Substitutions in an antibody Fv modelled against a tRNA-binding domain

The starting design was an antibody Fv of 239 residues, modelled on the tRNA-binding domain of methionine--tRNA ligase from Halalkalibacterium halodurans. It sat mainly across loops and strands. All structures and outcomes here came from computing and comparing models, not from measurement.

Target sequence: DFSKVELRIAEVIDAEPVKKADRLLKIQLDLGYEKRQVVSGIAKYYSPSDLIGKKVICVTNLKPVKLRGELSQGMILAGSEGDQLRLATVDGALPNGSLVK

Starting design: VH: EVQLVESGGGLVQPGGSLRLSCAASGFTIRDLQMNWVRQAPGKGLEWVGEIATKVHNYTTHYAESVKGRFTISRDDSKNSLYLQMNSLKTEDTAVYYCARLGNDYDFFGRVIDSENPWGQGTTVTVSS VL: DIVMTQTPLSLSVTPGQPASISCKSSQSLSEGPENNYLNWVLQKPGQSPQRLIYEASNRASGVPDRFSGSGSGTDFTLKISRVEAEDVGVYYCMQDLDDPTFGQGTKLEIK

In silico complex, binder last:
């Protein structure tokens, strides 16, 4: 089942709040071979400026959805415990779009 | 306890002004869009206006019936919302509520339940 | 503005019997199969409004499971499977796709 999920390294190139959706951010990701937007309720944990330049792990083979008029073409990964949440990333430099296994 | 408490209502003559306040406690409004909703005696609910968060430059929108006469503002440091009402008309007579009408979203962008309090209301009567 | 039309405007129900309230919008409130920007609000006698249902079908915290919402597009329904005395009040549908607008309200009474 895990092998059916496609995970790739992406870089956050922009993030903005979503209108009419408190605490929801639209996040622009650079996957190297393309750019995508994902939508996440991450604003409680990260400001838009905190996100820019971060490397994240993106699920890239999900069916796109719309939320409050914003297209989401993936999902970013995080670890959480209690009220804390931290984005998942890679330990070192890899090109955007690299596969995660 | 999550709570919104309006104040500042009263009796005012047509053409007059009045400023309403809304104090939030038990939660923080800084990252939330906030709304004013009113209810004329014996009538239904009518949205008055909204004010966005700092990241949306505190942008406001108003119902056509109040545009140009009412101004919504907020002071996030005091956890408070305000409604300045000018050029009041008899049809502005109503109970005024502040409310959070929006939803929360989880990390995955799915809608989840949220605290959506309405205040107890403050009464504005516009009469000669 | 998006016009919200509720039917009926008044409803008198014997305790224990079901009730159903319809809400129609002048334009679609749907965004895909899962997002419907329609809410139900109850105002009990002498009280402030309180949210019952968000996004057409999700019960707010503390709302009994005898309340259910359904619908999509322009047609939405609130159902109460077994009406109780505490359910009296005025029910409003409200859209928040755009600047919020409310239906006229449906007054539910016990007969």
């Amino acid at each position: 089942d895990f092998s059916k999920v496609e995970l790739r390294i992406a870089e956050v190139i922009d993030a903005e709040p979503v209108k009419k959706a408190d605490r929801l951010l639209k996040i622009q990701l650079d996957l190297g071979y393309e750019k995508r937007q994902v939508v996440s309720g991450i604003a409680k944990y990260y400001s838009p400026s905190d996100l820019i330049g971060k490397k994240v792990i993106c699920v890239t083979n999900l069916k796109p959805v719309k939320l409050r008029g914003e297209l989401s073409q993936g999902m970013i990964l995080a670890g959480s415990e209690g009220d804390q949440l931290r984005l998942a990333t890679v330990d070192g430099a890899l090109p955007n779009g690299s596969l995660v296994k | 306890e999550v709570q919104l408490v309006e104040s500042g209502g009263g009796l005012v003559q047509p053409g007059g002004s009045l400023r309403l306040s809304c104090a939030a406690s038990g939660f923080t409004i800084r990252d939330l869009q906030m709304n004013w909703v009113r209810q004329a005696p014996g009538k239904g609910l009518e949205w008055v206006g909204e004010i966005a968060t700092k990241v949306h430059n505190y942008t406001t929108h108003y119902a056509e019936s109040v545009k140009g006469r009412f101004t919504i503002s907020r002071d996030d440091s005091k956890n408070s919302l305000y409604l300045q009402m000018n050029s009041l008309k008899t049809e502005d007579t109503a109970v005024y509520y502040c409310a959070r009408l929006g939803n929360d979203y989880d990390f995955f962008g799915r809608v989840i339940d949220s605290e959506n309090p309405w205040g107890q209301g403050t009464t504005v009567t516009v009469s000669s | 503005d998006i016009v919200m039309t509720q039917t009926p405007l008044s409803l008198s129900v014997t305790p224990g019997q079901p009730a159903s309230i319809s809400c129609k919008s002048s334009q679609s409130l749907s965004e895909g199969p899962e997002n419907n920007y329609l809410n139900w609000v109850l105002q009990k006698p002498g009280q402030s409004p309180q949210r019952l249902i968000y996004e057409a079908s999700n019960r707010a915290s503390g709302v009994p499971d005898r309340f259910s919402g359904s619908g999509s597009g322009t047609d939405f329904t609130l159902k109460i499977s077994r009406v109780e005395a505490e359910d009296v009040g005025v029910y409003y549908c409200m859209q928040d796709l755009d600047d919020p607008t409310f239906g006229q309200g449906t007054k539910l009474e016990i007969k």

Numbering is sequential along each chain, and binder residues are marked VH or VL. CDR-H3 laid VH Y105 against target A21, L24 and L67, and VH F107 on a hydrophobic patch including target I42, I76 and A78. Around them, VH E50, VH D104 and VL D96 formed salt bridges with target K20, R23 and R68, respectively. CDR-H2 rested on target P17, while CDR-L1 followed target K66 to G69.

Round 1 tried VH R100→K, and according to the prediction, the variant bound about as well as the start. Arginine had formed a salt bridge with target D22, whereas the shorter lysine hardly reached it, suggesting that the bridge contributed little. The start remained the working design.

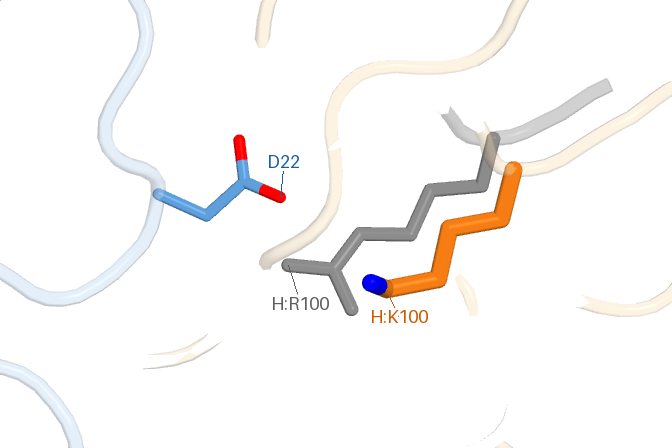
VH R100→K beside target D22, with the old side chain gray, the new one orange and the target blue. Here and below, any dashes link polar atoms that lie close in one sampled model; the text goes by what most predictions agree on, which may be fewer bonds.

With VH G109→A, in round 2, the binder was expected to bind more avidly. Glycine had only skimmed the target, while alanine's methyl group settled against V39 on a target strand, perhaps filling a small gap. VH F107 lost its contact with target L77, but the substitution was carried forward.

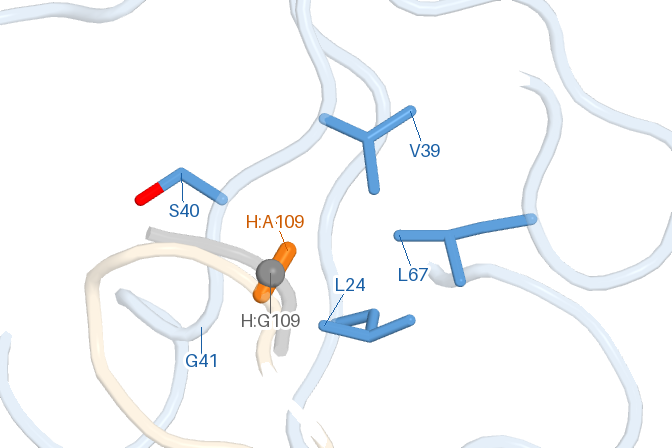
VH G109→A among target L24, V39, S40, G41 and L67.

With VL E31→I, in round 3, the modelled binder gripped far worse than the working design. Glutamate had lain along target K66, L67 and R68 and hydrogen-bonded to the backbone of R68 and G69. Isoleucine, whose side chain cannot make such bonds, merely brushed G69, and the salt bridge from VL D96 to target R68 also disappeared. The glutamate, which seemed to anchor this loop, stayed.

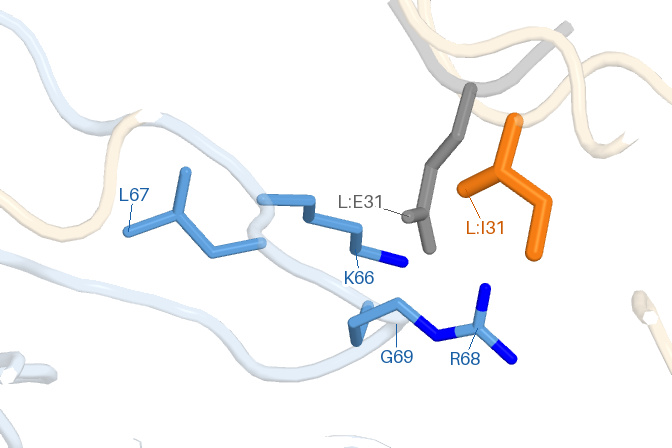
VL E31→I beside target K66, L67, R68 and G69.

In round 4, VH G102→L was predicted to favor complex formation. Glycine had made no lasting contact, but leucine leaned on target K20, plausibly using the hydrocarbon stretch that lysine carries below its charge. VH R100 lost its bridge to target D22 and sat near the like-charged R23, apparently a tolerable cost. Leucine joined the working design.

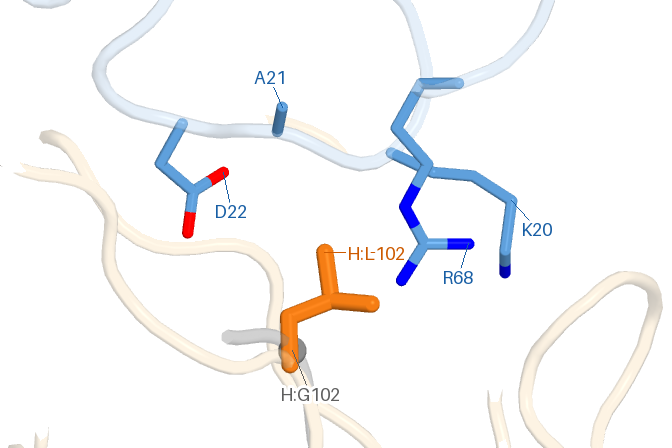
VH G102→L near target K20, A21, D22 and R68.

Round 5 concerned VH A109→Y, and predicted binding worsened greatly. Tyrosine reached beyond target V39 to V65 and L67, and hydrogen-bonded to S72 and the backbone of V39 and G74. However, VH F107 lost its hydrogen bonds to target S40 and G41 and its contact with I42. The large ring probably displaced its own loop, costing more than it gained, and alanine was retained.

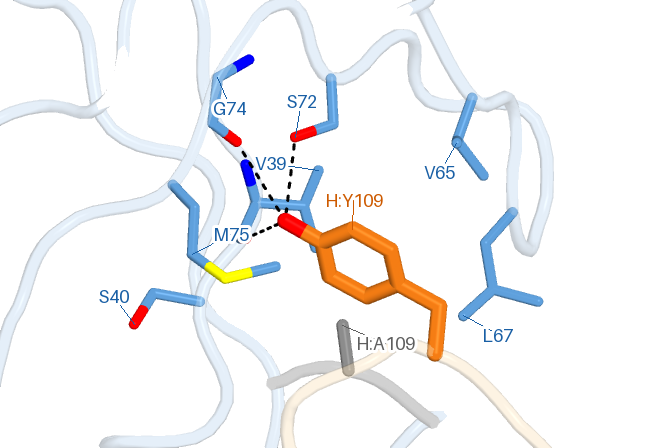
VH A109→Y among target V39, V65, L67, S72 and G74.

Given VL E31→W in round 6, the complex was computed to be less stable. Tryptophan rested on target R68 and G69 without replacing glutamate's hydrogen bonds, and VH F107 lost its bond to target S40. Aromatic bulk seemed a poor match for a loop offering polar backbone groups, and it was not adopted.

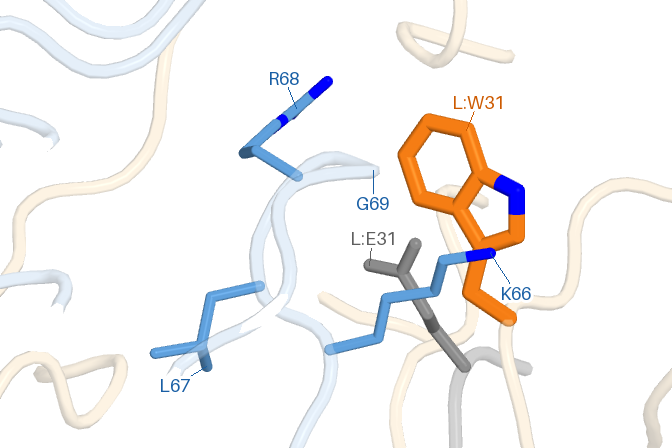
VL E31→W beside target K66, L67, R68 and G69.

Round 7 tried VH Y105→A, which according to the prediction bound worse than the working design. Tyrosine had spanned target A21, L24 and L67 while hydrogen-bonding to R68. Alanine touched only R23, against which VH D104 now also pressed. A methyl group presumably could not cover the same hydrophobic surface, and tyrosine stayed.

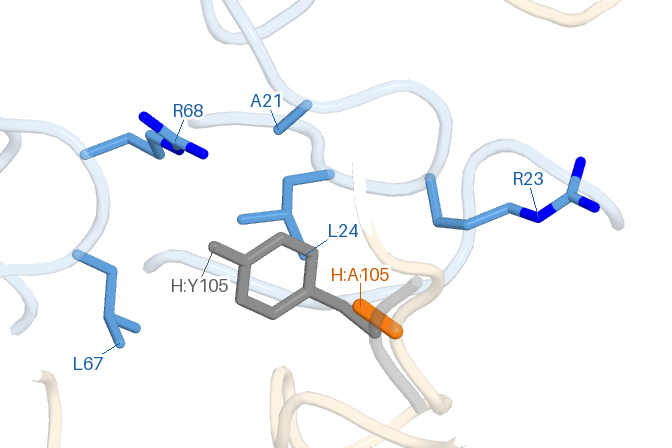
VH Y105→A among target A21, R23, L24, L67 and R68.

With VH Q33→H, in round 8, the binder was expected to bind much as before. This CDR-H1 position kept its backbone hydrogen bond to target D22, and histidine added a side-chain bond. Neither this nor gains elsewhere, including the restored bridge from VH R100 to target D22, brought a clear benefit, for reasons the contacts did not reveal. Glutamine was kept.

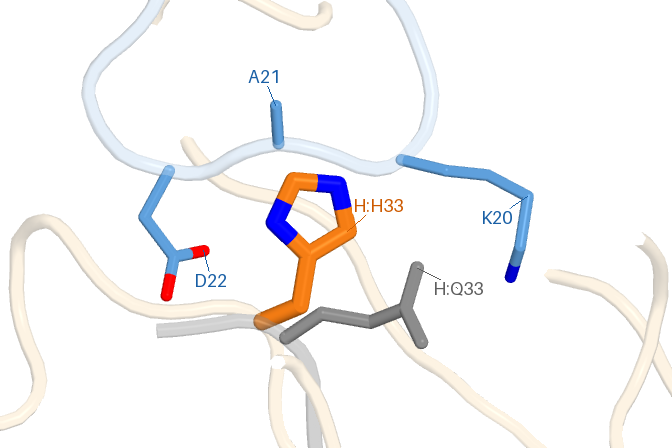
VH Q33→H near target K20, A21 and D22.

With VH A109→G, in round 9, the modelled binder gripped about the same, so alanine remained. The contact with target V39 went, while VH D106 gained a backbone hydrogen bond to target G41 that may have compensated. This reversal did not mirror round 2, so alanine's advantage may have depended on the surrounding loop, which now held VH L102.

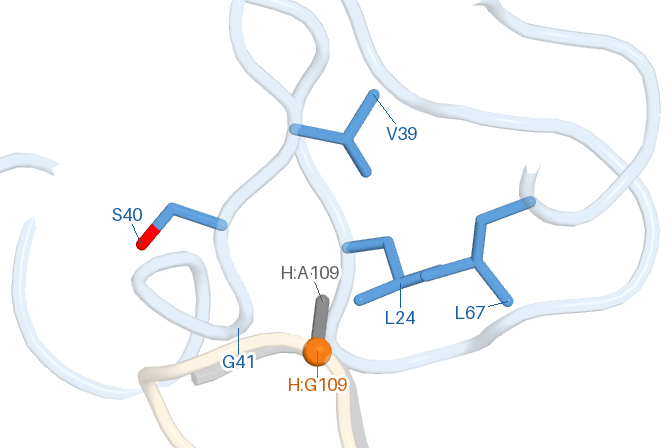
VH A109→G among target L24, V39, S40, G41 and L67.

In round 10, VH Q33→P was predicted to disfavor complex formation and was dropped. Proline touched target D22 but lost the backbone hydrogen bond that glutamine and histidine had both made, probably because it has no amide hydrogen. VH H56 gained a bond to D22, but VH F107 let go of target S40 and I76.

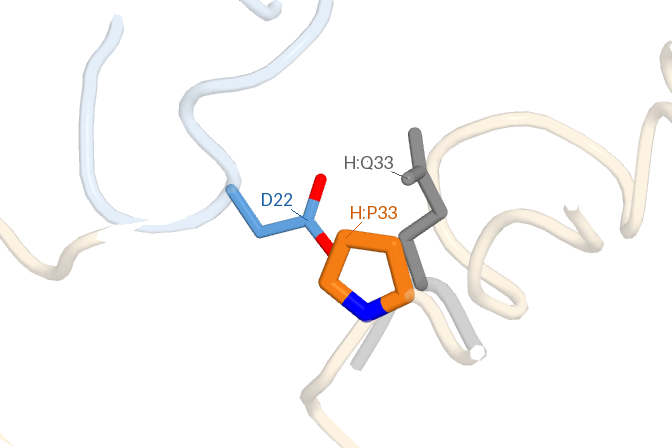
VH Q33→P beside target D22.

Round 11 concerned VH A109→L, and predicted binding worsened. Leucine touched target L67 as well as V39, but VH Y105 lost its hydrogen bond to target R68, and VH F107 lost those to S40 and G41. As with tyrosine, a larger side chain appeared to crowd CDR-H3 out of position. Alanine stayed.

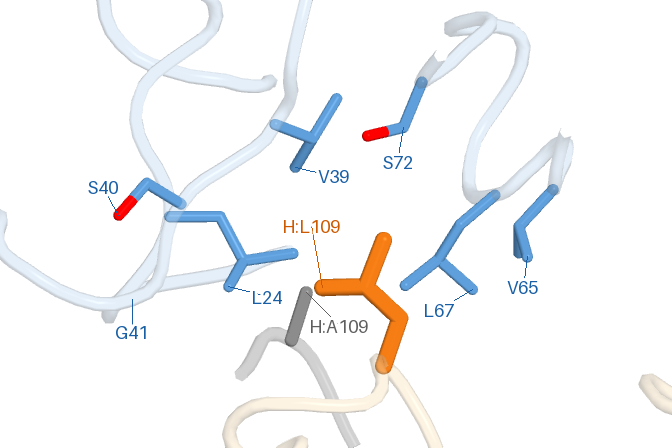
VH A109→L among target V39, S40, G41 and L67.

Given VH F107→L in round 12, the complex was computed to be about as stable as before. Leucine held on to target S40 and A78 but gave up G41, I42, I76 and L85, and VH Y105 lost its bond to target R68. New contacts, including a backbone bond from VH D106 to target G41, may have offset these losses. The ring seemed dispensable, though it was retained.

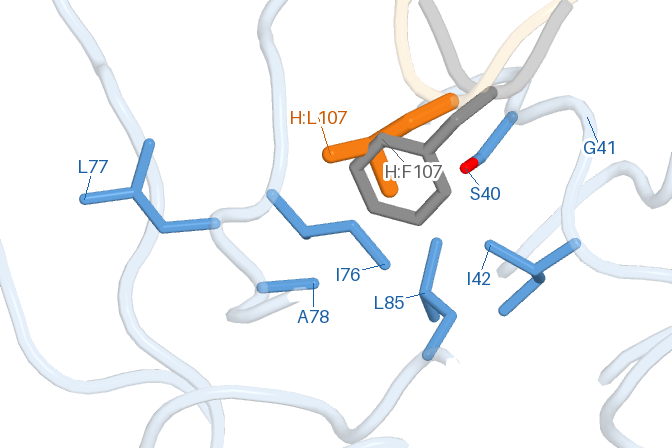
VH F107→L against target S40, G41, I42, I76, A78 and L85.

Round 13 tried VL E31→D, and according to the prediction, it bound much like the working design, which stood unchanged. The shorter aspartate lay against target K66 alone, yet preserved the hydrogen bonds to the backbone of R68 and G69. Set beside isoleucine and tryptophan, this suggested that those bonds mattered more than the breadth of contact.

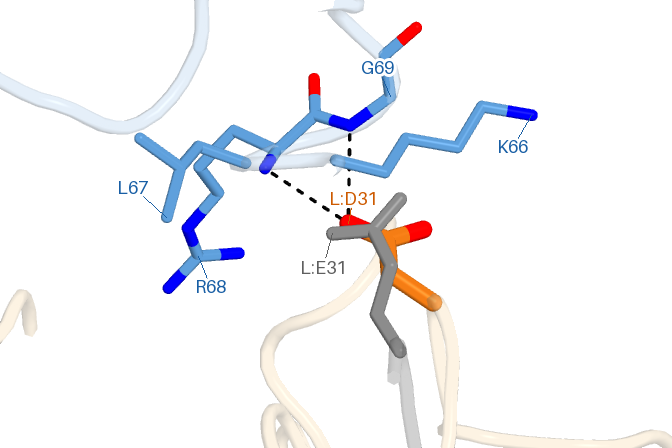
VL E31→D beside target K66, L67, R68 and G69.

With VH Y105→L, in round 14, the binder was expected to bind less avidly. Leucine met target R23 and L24 but missed A21, L67 and the hydrogen bond to R68, while VH F107 lost its bond to target S40. Hydrophobic character alone apparently could not replace the reach of tyrosine, which was kept.

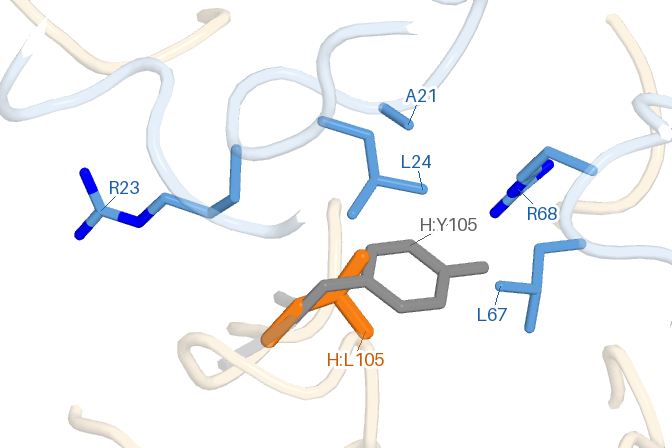
VH Y105→L among target A21, R23, L24, L67 and R68.

With VL D96→I, in round 15, the modelled binder gripped about the same. The salt bridge to target R68 vanished, as did the bond from VH Y105 to that arginine. The backbone hydrogen bond to R68 survived, however, and VL L97 added another. CDR-L3 seemed able to hold R68 without this charge, but aspartate remained.

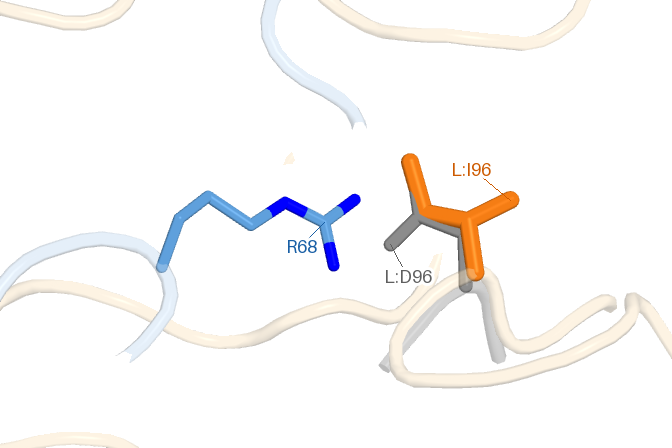
VL D96→I beside target R68.

In round 16, VH T53→V was predicted to leave complex formation essentially unaffected. Threonine and the similarly shaped valine both only grazed target D22, so the hydroxyl probably did little at the interface. The substitution was not carried forward.

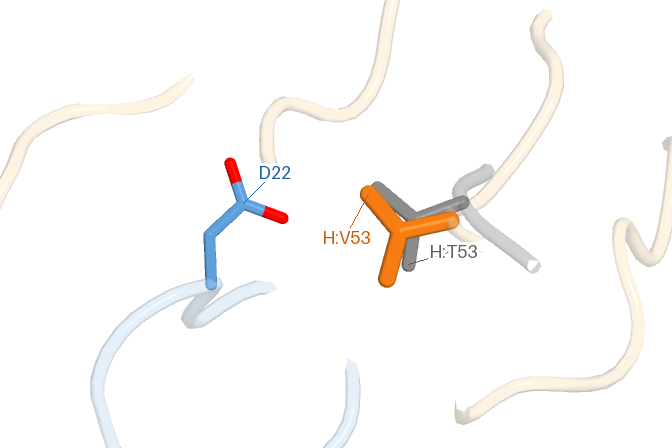
VH T53→V near target D22.

Round 17 concerned VH V55→L, and predicted binding improved. Valine had touched only target P17, whereas the longer leucine also reached L25 on a strand and P48 in a helix. Fuller coverage of this nonpolar patch was the likely reason, though VH D106 also gained a backbone bond to target G41. Leucine entered the working design.

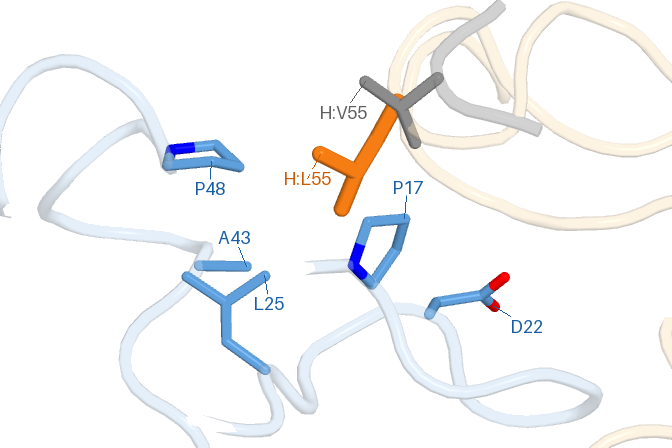
VH V55→L among target P17, L25 and P48.

Given VL P33→E in round 18, the complex was computed to be about as stable as before. Proline had made no consistent contact, while glutamate formed a salt bridge with target K63. The bridge between VH E50 and target K20 was lost, possibly cancelling the gain, and proline stayed.

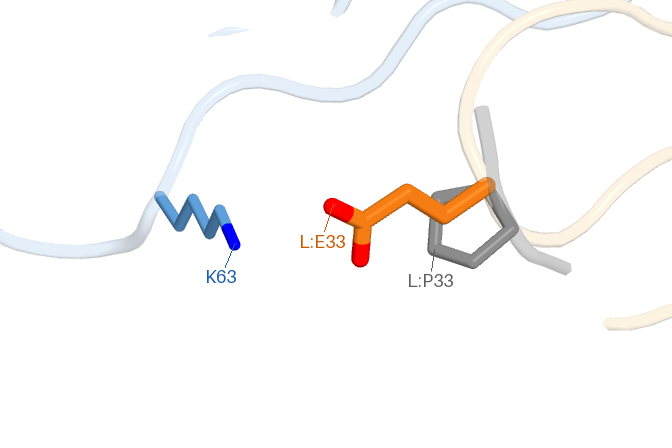
VL P33→E beside target K63.

The best design overall carried VH G102→L + VH G109→A + VH V55→L. It was predicted to bind far better than the start, and its interface was modelled with confidence.

Final design: VH: EVQLVESGGGLVQPGGSLRLSCAASGFTIRDLQMNWVRQAPGKGLEWVGEIATKLHNYTTHYAESVKGRFTISRDDSKNSLYLQMNSLKTEDTAVYYCARLLNDYDFFARVIDSENPWGQGTTVTVSS VL: DIVMTQTPLSLSVTPGQPASISCKSSQSLSEGPENNYLNWVLQKPGQSPQRLIYEASNRASGVPDRFSGSGSGTDFTLKISRVEAEDVGVYYCMQDLDDPTFGQGTKLEIK

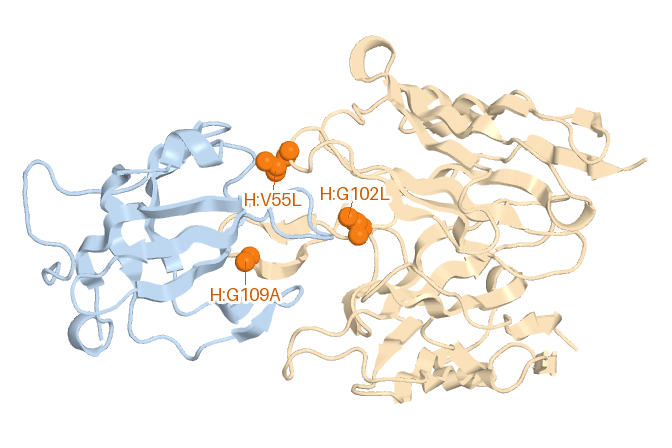
The final complex, with the target pale blue, the binder pale orange and side chains that differ from the start as orange spheres.

For this target, the predictions favored a tyrosine at VH 105 to span target A21, L24 and L67, and an acidic residue at VL 31 to hydrogen-bond to the backbone of target R68 and G69. They rewarded leucine at VH 102 against target K20, and at VH 55 against target P17, L25 and P48. VH 109 needed to stay small, as alanine or glycine, while VH 107 accepted phenylalanine or leucine, and VH 33 accepted glutamine or histidine with its backbone bond to target D22 intact. The individual salt bridges that were altered appeared to matter little. The choices to avoid were bulk at VH 109, hydrophobic side chains at VL 31, smaller aliphatic ones at VH 105 and proline at VH 33.